# Side-chain changes in a nanobody against a predicted Neisseria proline hydroxylase

The target was a predicted proline hydroxylase from Neisseria, possibly a single domain of it.

Target sequence: MKINTNNIQCNKIPFPHAFSKNFLDGQQAKDILEWLEIAPWHLTVTDFYSQYEFLLDIQNVPKNLQFLISDETKQRLKNLMENLFSCRLKDTVEIVAHRLLDNQIIKIHNDYIEEADFEAESHRLLIQLNHGWSADNGGYLMIFNSKNPQDIANIILPEHRSMFAFEISKESHHAVSKIYSGCRYTLIFNFYRII

Starting nanobody: EVQLVESGGGLVQPGGSLTLSCAASGSTSRPRIMAWYRQAPGKKRELVAGIRGAGLIKYMDSVKGRFTISRDNAKNSVYLQMNSLRAEDTAVYYCAALPLGRYKITQENFYWGQGTLVTVSS

The two are predicted to dock like this:
Amino acid sequence: MKINTNNIQCNKIPFPHAFSKNFLDGQQAKDILEWLEIAPWHLTVTDFYSQYEFLLDIQNVPKNLQFLISDETKQRLKNLMENLFSCRLKDTVEIVAHRLLDNQIIKIHNDYIEEADFEAESHRLLIQLNHGWSADNGGYLMIFNSKNPQDIANIILPEHRSMFAFEISKESHHAVSKIYSGCRYTLIFNFYRII
Amino acid sequence: EVQLVESGGGLVQPGGSLTLSCAASGSTSRPRIMAWYRQAPGKKRELVAGIRGAGLIKYMDSVKGRFTISRDNAKNSVYLQMNSLRAEDTAVYYCAALPLGRYKITQENFYWGQGTLVTVSS
């Protein structure tokens, strides 16, 4: 994976997160987006969102894009995340694709799980694949100071090739605003803290 | 909606072995987690072993070294190899699958199979 790490903006407030424009190589982003437009999407509906998604693996990723699931890519992104958040992460990286369509939304949530039989994700890195996305499309990543949806800290346009990464905690309140037009694609890399 | 079909339960002597199998159907999406739970008479349902699509594995302490979980992502199937079986392993074993959706990893959000009885007795 070809990534640009030169202009990553790191913040600790309202919760630890990082943002970068032009993070993913332009040609790789183009090739991934072309695949996502014909990918094997599955609709998931919950109480707080409706979106299309699938888990990336060797069988559903085209041969020319298998670098996405390679150990090299996973190790490089793990090392970046360890540096950005001053933490130690397991080698395991789970990769999921998301698609939001017209009128779909993700309500405010924090992704934090306090009681689970399984180890929960501790950190997340998002790559946006949204060529030509503008304010009129909607689908903003919204960051909040609290669980109160009126307490907005920042609003981030899901620009093509951009990256957003964060530490999952009780304070990591975020949402995706309503999609008014277009297909909003995101690749999500999930990481697990070493305890 | 996901349907889970377990197989491989039965009667076995102490020290014996069984392989449990479970196949998920009714969805094109691969489950995020596949797992085996068990429930002995008068006890709470408890995690035995679980595996993510990316290969991260968890075992309950009492089965470590005796049980092995594996997953075939192409078939949406999970397997539990149970070796060195003991009387306390007697339970109904349930296949469980968590659909793709990262907000809640709780038993309420799992799909459950009907269960397969494992009896370890002389």
């Amino acid at each position: 994976m070809k990534i640009n790490t030169n202009n990553i903006q790191c913040n600790k407030i309202p919760f630890p997160h990082a943002f970068s424009k032009n993070f993913l190589d332009g040609q790789q982003a183009k090739d991934i987006l072309e695949w996502l437009e014909i990918a094997p999407w599955h609709l998931t509906v919950t109480d707080f969102y409706s979106q299309y998604e699938f888990l990336l693996d060797i069988q559903n990723v085209p041969k020319n894009l298998q670098f996405l699931i390679s150990d090299e890519t996973k190790q490089r992104l793990k090392n970046l995340m360890e540096n950005l958040f001053s933490c130690r992460l397991k080698d395991t990286v789970e990769i999921v694709a998301h698609r939001l369509l017209d009128n779909q939304i993700i309500k405010i949530h924090n992704d934090y799980i306090e009681e689970a039989d399984f180890e929960a994700e501790s950190h997340r890195l998002l790559i946006q694949l949204n060529h030509g996305w503008s304010a009129d499309n909607g689908g903003y990543l919204m960051i909040f100071n609290s669980k109160n949806p009126q307490d907005i800290a920042n609003i981030i346009l899901p620009e093509h090739r951009s990256m957003f990464a964060f530490e999952i905690s009780k304070e990591s309140h975020h949402a995706v605003s309503k999609i008014y037009s277009g297909c909003r694609y995101t690749l999500i890399f999930n990481f697990y803290r070493i305890i | 909606e996901v349907q889970l079909v377990e197989s491989g339960g039965g009667l076995v002597q102490p020290g014996g072995s069984l392989t449990l199998s479970c196949a998920a159907s009714g969805s094109t999406s691969r489950p995020r987690i596949m797992a085996w739970y068990r429930q002995a008479p008068g006890k709470k349902r408890e995690l035995v072993a679980g595996i993510r699509g990316a290969g991260l594995i968890k075992y309950m302490d009492s089965v470590k070294g005796r049980f092995t979980i594996s997953r075939d992502n192409a078939k949406n199937s999970v397997y539990l190899q149970m070796n060195s079986l003991r009387a306390e392993d007697t339970a109904v074993y349930y296949c469980a699958a968590l659909p793709l959706g990262r907000y809640k990893i709780t038993q309420e959000n799992f799909y459950w199979g009907q269960g397969t009885l494992v009896t370890v007795s002389s």

All structures and binding effects were computed, and none was measured. Numbering runs sequentially along each chain and follows no antibody scheme.

## Contacts across the three CDRs

The first step made the change Tyr103→Arg in the nanobody's CDR3, where the tyrosine lay against target Phe48 and Asp111. Predicted binding was about the same, so the starting design remained the parent sequence. Arginine kept both contacts and added a salt bridge to Asp111, whose value may have been offset by the cost of stripping water from the charges.

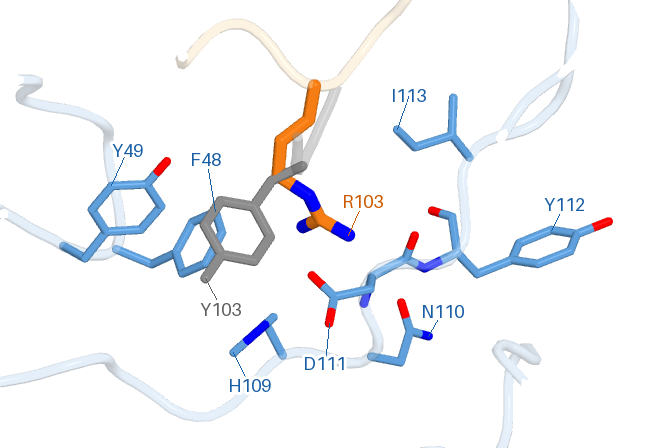
Tyr103→Arg near target Phe48 and Asp111, with the old side chain gray, the new one orange and target residues blue. Here and below, any dashes link polar atoms that lie close in one sampled model; a bond that most other predictions lack is treated as absent in the text.

In CDR1, Ser29→Gln replaced a residue resting on target His42. The calculation showed no clear preference, and serine stayed. Glutamine also reached target Phe54 and hydrogen-bonded to the target backbone at Pro40 and Glu53, but ordering a flexible side chain may have cancelled the gain.

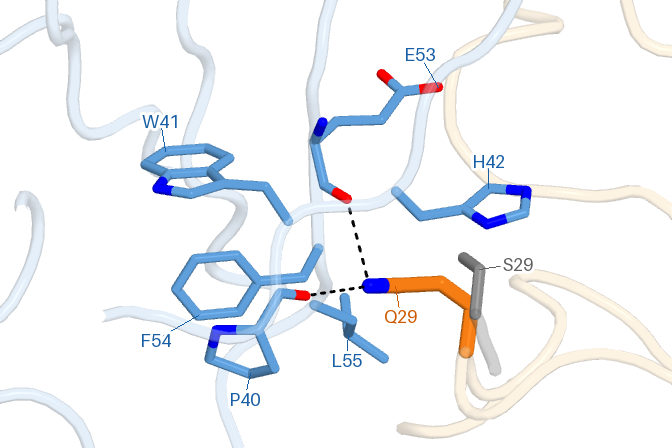
Ser29→Gln beside target Pro40, His42, Glu53 and Phe54.

The next step combined Gly50→Tyr in CDR2 with Arg102→Ile in CDR3. The glycine grazed target Phe118, while the arginine sat near the like-charged target Arg124. The pair was strongly disfavored by the calculation and was dropped. No reliable binding pose emerged, so the contacts offered no explanation, and neither change could be blamed from this step alone.

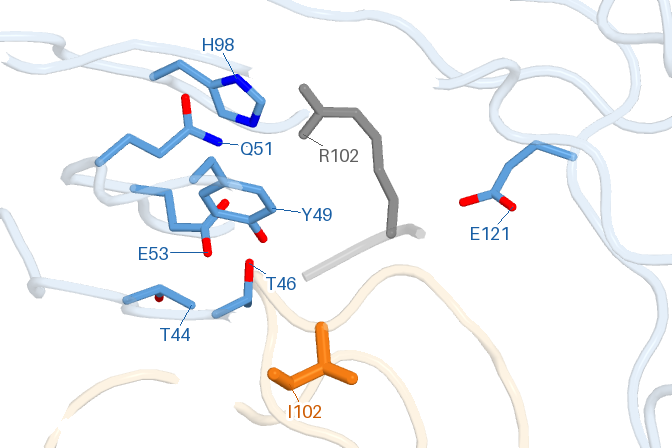
Arg102→Ile, overlaid on the parent's pose, near target Tyr49, Glu53 and His98.

Leu100→Thr was paired with Arg102→Asn, replacing a leucine that touched target Glu53, Phe54 and Val96 and again removing the charge near target Arg124. The result was a comparable predicted binder and was not kept. Threonine retained only Glu53, whereas asparagine met target Phe48 and Tyr49 and hydrogen-bonded to Asp111. A loss at one position may have balanced a gain at the other.

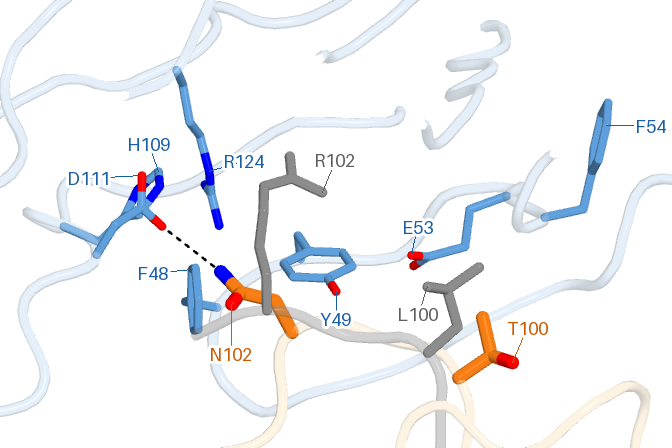
Leu100→Thr and Arg102→Asn among target Phe48, Tyr49, Glu53 and Asp111.

Ser29→Asn and Ile105→Tyr came together. The serine contacted target His42, and the isoleucine lay on target Ile113, Ala116 and Phe118. This variant was a far better predicted binder and became the parent sequence. Asn29 simply stayed on His42. Tyr105 gave up Ala116, extended to target Glu119 and Ala120, and hydrogen-bonded to Glu121. A broad ring with a polar tip plausibly suited this partly acidic loop, although neither change was tested alone.

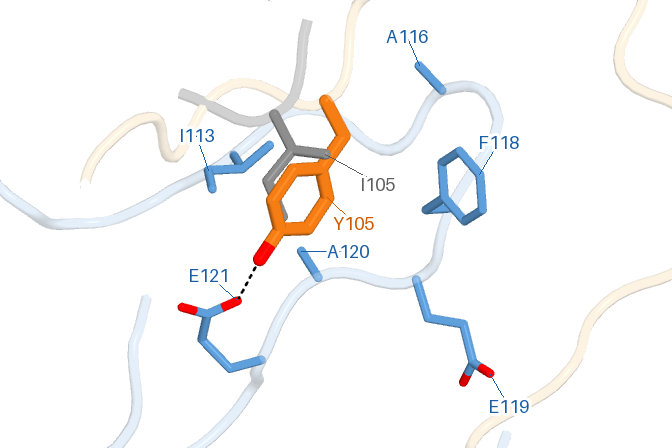
Ile105→Tyr against target Ile113, Phe118, Glu119, Ala120 and Glu121.

## The target's strands and the Asp57 loop

Leu100→Arg put a charge where leucine nestled against the target's strand residues Glu53, Phe54, Leu55 and Val96. The change was expected to hurt greatly, and leucine was retained. Arginine formed a salt bridge with target Glu94 but lost the leucine's packing, suggesting that covering this largely nonpolar patch mattered more than an ion pair.

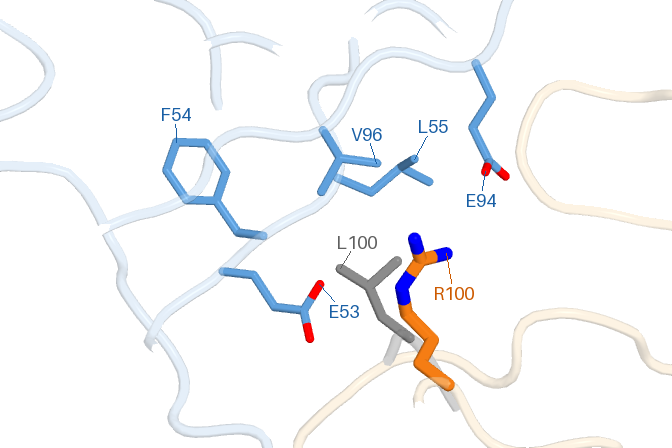
Leu100→Arg near target Phe54, Leu55, Glu94 and Val96.

Arg30→Phe replaced a CDR1 residue that touched target Gln59 and formed a salt bridge with Asp57. It was expected neither to help nor to hurt, and the parent sequence stood. The ring lay on target Leu55 and Asp57, and the nanobody's Asn73 gained a hydrogen bond to Asp57, perhaps compensating for the lost salt bridge.

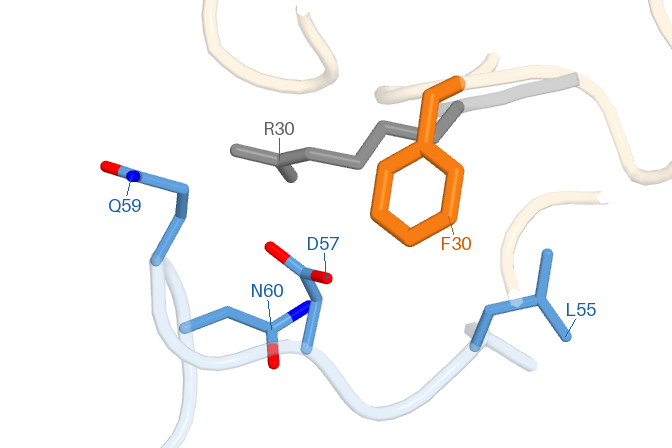
Arg30→Phe beside target Leu55, Asp57 and Gln59.

## Around target Phe118

Ile33→Met altered one of the nanobody side chains bordering target Phe118. The variant was a poorer predicted binder and was set aside. Methionine still touched the ring, but the neighboring nanobody Arg32 lost its packing against target Glu94. The stiffer, branched isoleucine may have supported this part of CDR1 better.

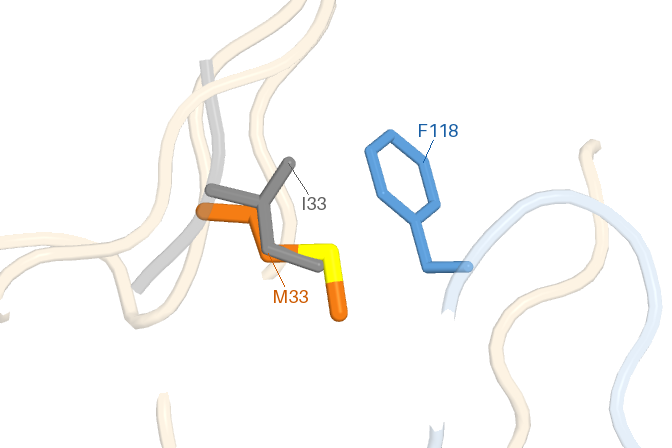
Ile33→Met next to target Phe118.

Gly50→Tyr was then made alone, at the glycine that only brushed target Phe118. The calculation strongly disfavored it, so glycine remained. Tyrosine contacted Phe118 and hydrogen-bonded to the backbone of target Glu119, yet the nanobody's framework residues Tyr37 and Leu47 lost their packing on target Asp117 and Phe118, respectively. Glycine probably left room for the target loop to settle against the framework.

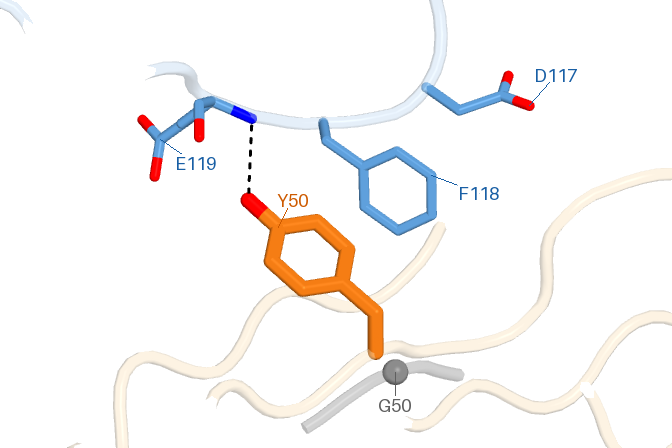
Gly50→Tyr beside target Asp117, Phe118 and Glu119.

Nearby, Arg52→Tyr replaced a side chain that leaned on target Tyr192 and hydrogen-bonded both to it and to the backbone of target Glu119. This change was expected to help and entered the parent sequence. Tyrosine lost the bond to Tyr192 but kept the other contacts and added packing on target Phe118. Its ring likely suited a site with aromatic neighbors while still satisfying the backbone.

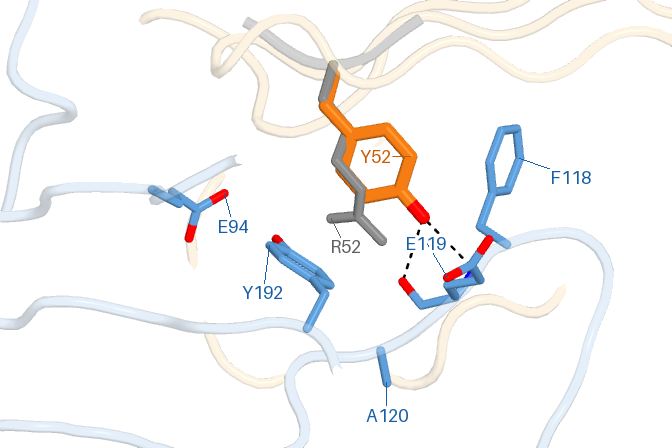
Arg52→Tyr among target Phe118, Glu119 and Tyr192.

Lys58→Val shortened a residue that lay along target Asp117 and hydrogen-bonded to its backbone. The prediction hardly moved, and lysine was kept. Valine scarcely reached Asp117, which suggested that the lysine's contacts had little net value.

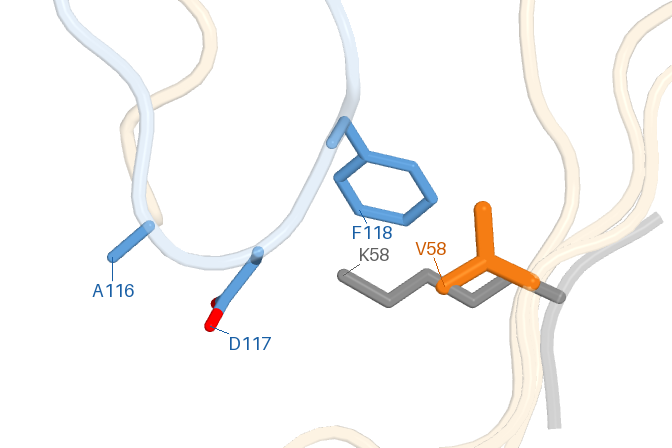
Lys58→Val near target Ala116, Asp117 and Phe118.

## CDR3 near target Tyr49 and CDR1 near target Leu55

Gly101→His added a side chain where the nanobody only skimmed target Thr44, Tyr49 and Glu53. Disfavored by the calculation, it was not carried forward. Histidine gained packing on target Thr44 and Thr46, so the contacts did not explain the result; its bulk may have strained the loop.

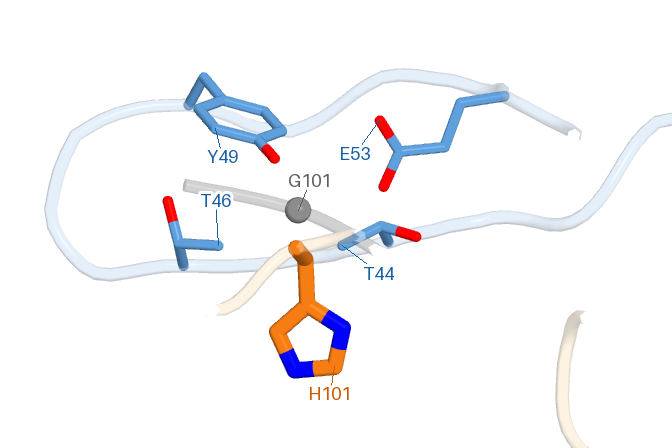
Gly101→His beside target Thr44, Thr46 and Tyr49.

Arg102→His replaced an arginine that now touched target Tyr49 and formed a salt bridge with Asp111, while remaining near target Arg124. The variant was a similar predicted binder, leaving the parent sequence unchanged. Histidine fitted against target Phe48, Tyr49, Asp111 and Ile113. Wider packing and less repulsion may have made up for the salt bridge.

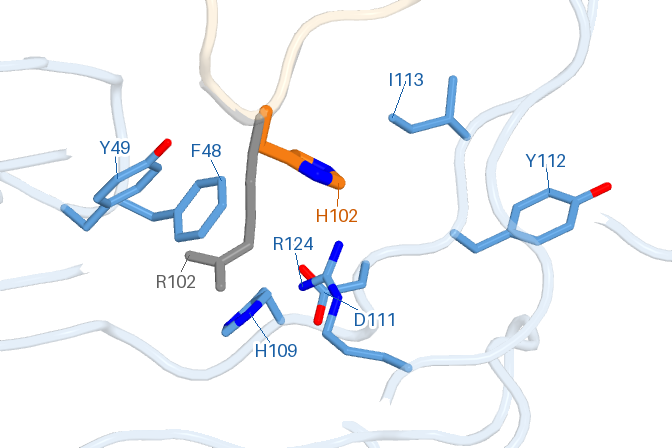
Arg102→His among target Phe48, Tyr49, Asp111 and Ile113.

In CDR1, Arg30→Ile removed the arginine paired with target Asp57. The calculation favored this change, and it joined the parent sequence. Isoleucine settled on target Leu55 and Asp57, while the nanobody's Asn73 and Arg102 gained hydrogen bonds to target Asp57 and His109, respectively. Phenylalanine had made the same local contacts without benefit, so a compact, branched shape may have fitted better, although the two were tested in different parent sequences.

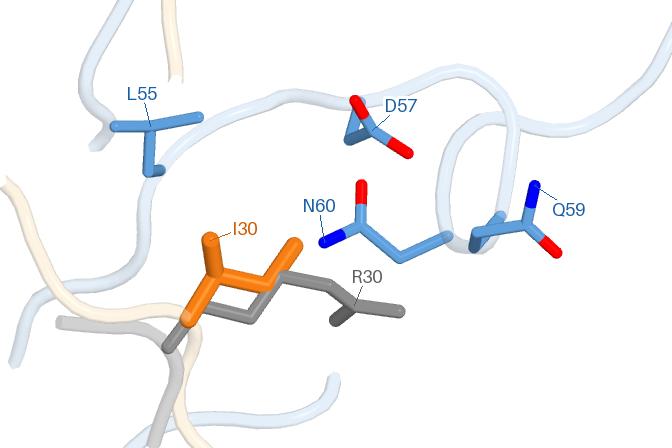
Arg30→Ile beside target Leu55, Asp57 and Gln59.

Arg102→Asn was next combined with Tyr103→Arg. The parent's Arg102 contacted target Phe48, Tyr49, His109 and Asp111, and its Tyr103 now rested on target Thr46. The calculation was essentially indifferent, and neither change was adopted. Asn102 kept the main-chain hydrogen bond to Tyr49 and hydrogen-bonded to Asp111, while Arg103 made only glancing contact. Position 103 therefore seemed to contribute little.

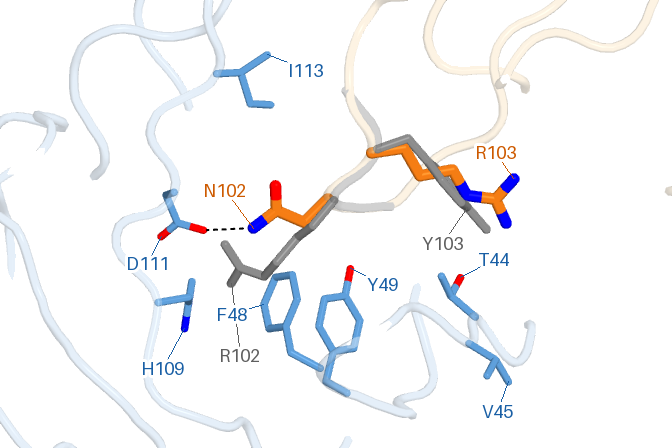
Arg102→Asn and Tyr103→Arg near target Thr44, Phe48, Tyr49 and Asp111.

Gly101→Ala added just a methyl group at the glycine lying loosely by target Thr44, Tyr49 and Glu53. No clear effect on binding was expected, and glycine stayed. Alanine also made only faint contact, consistent with room for a small side chain where histidine had been disfavored.

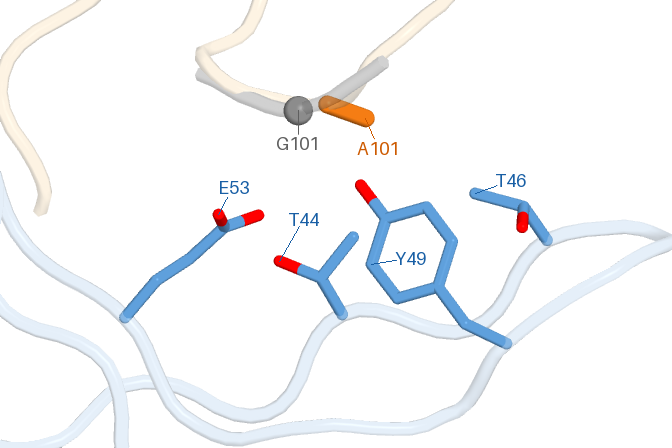
Gly101→Ala near target Thr44, Thr46, Tyr49 and Glu53.

Arg102→Leu removed the charge that paired with target Asp111 and lay close to target Arg124. This was about as good a predicted binder as the parent sequence, which was retained. Leucine preserved the packing on target Phe48, Tyr49 and His109 and the main-chain hydrogen bond to Tyr49. The arginine's attraction and repulsion may have roughly cancelled.

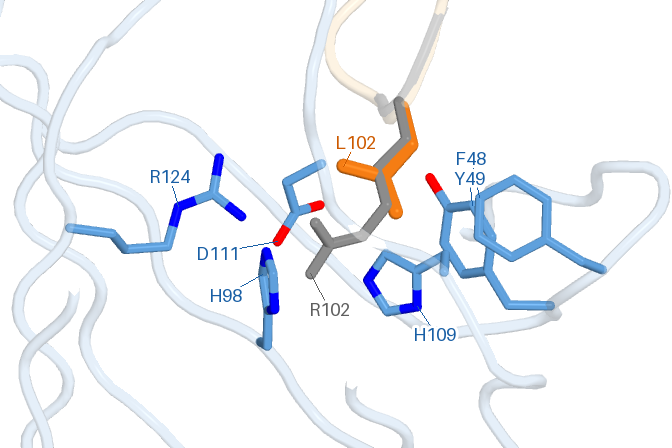
Arg102→Leu among target Phe48, Tyr49, His109, Asp111 and Arg124.

## The interface as a whole

The best design carried Ser29→Asn, Arg30→Ile, Arg52→Tyr and Ile105→Tyr. It was a far better predicted binder than the start, with a confidently modelled interface.

Final nanobody: EVQLVESGGGLVQPGGSLTLSCAASGSTNIPRIMAWYRQAPGKKRELVAGIYGAGLIKYMDSVKGRFTISRDNAKNSVYLQMNSLRAEDTAVYYCAALPLGRYKYTQENFYWGQGTLVTVSS

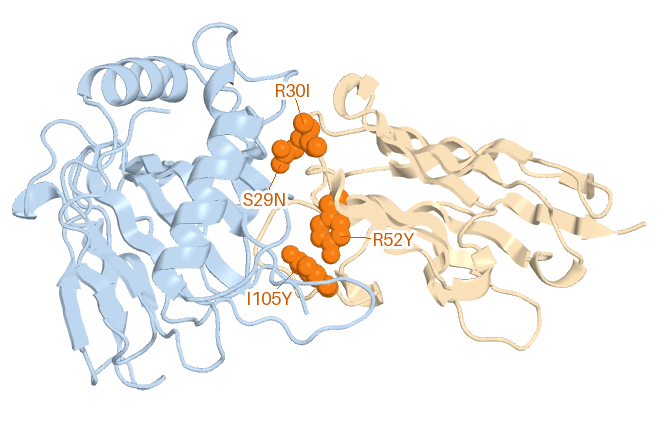
The final complex, with the target pale blue, the nanobody pale orange and side chains that differ from the start as orange spheres.

The predictions favored a binder that surrounded target Phe118 without crowding it. The nanobody's Ile33, Ala35, Tyr37, Leu47 and Phe110 lined that site, and Gly50 appeared to leave the necessary space. Aromatic side chains able to hydrogen-bond were favored at position 52 and probably at 105, whose change was only tested alongside Asn29. Around target Leu55 and Val96, the preference was for branched nonpolar residues, with isoleucine at binder position 30 and leucine at 100.

Binder positions 58, 102 and 103 tolerated quite different side chains, and 101 accepted glycine or alanine. The calculation argued against tyrosine at 50, arginine at 100, methionine at 33 and histidine at 101. An added salt bridge or hydrogen bond did not by itself ensure better predicted binding, especially when existing packing was lost to make it.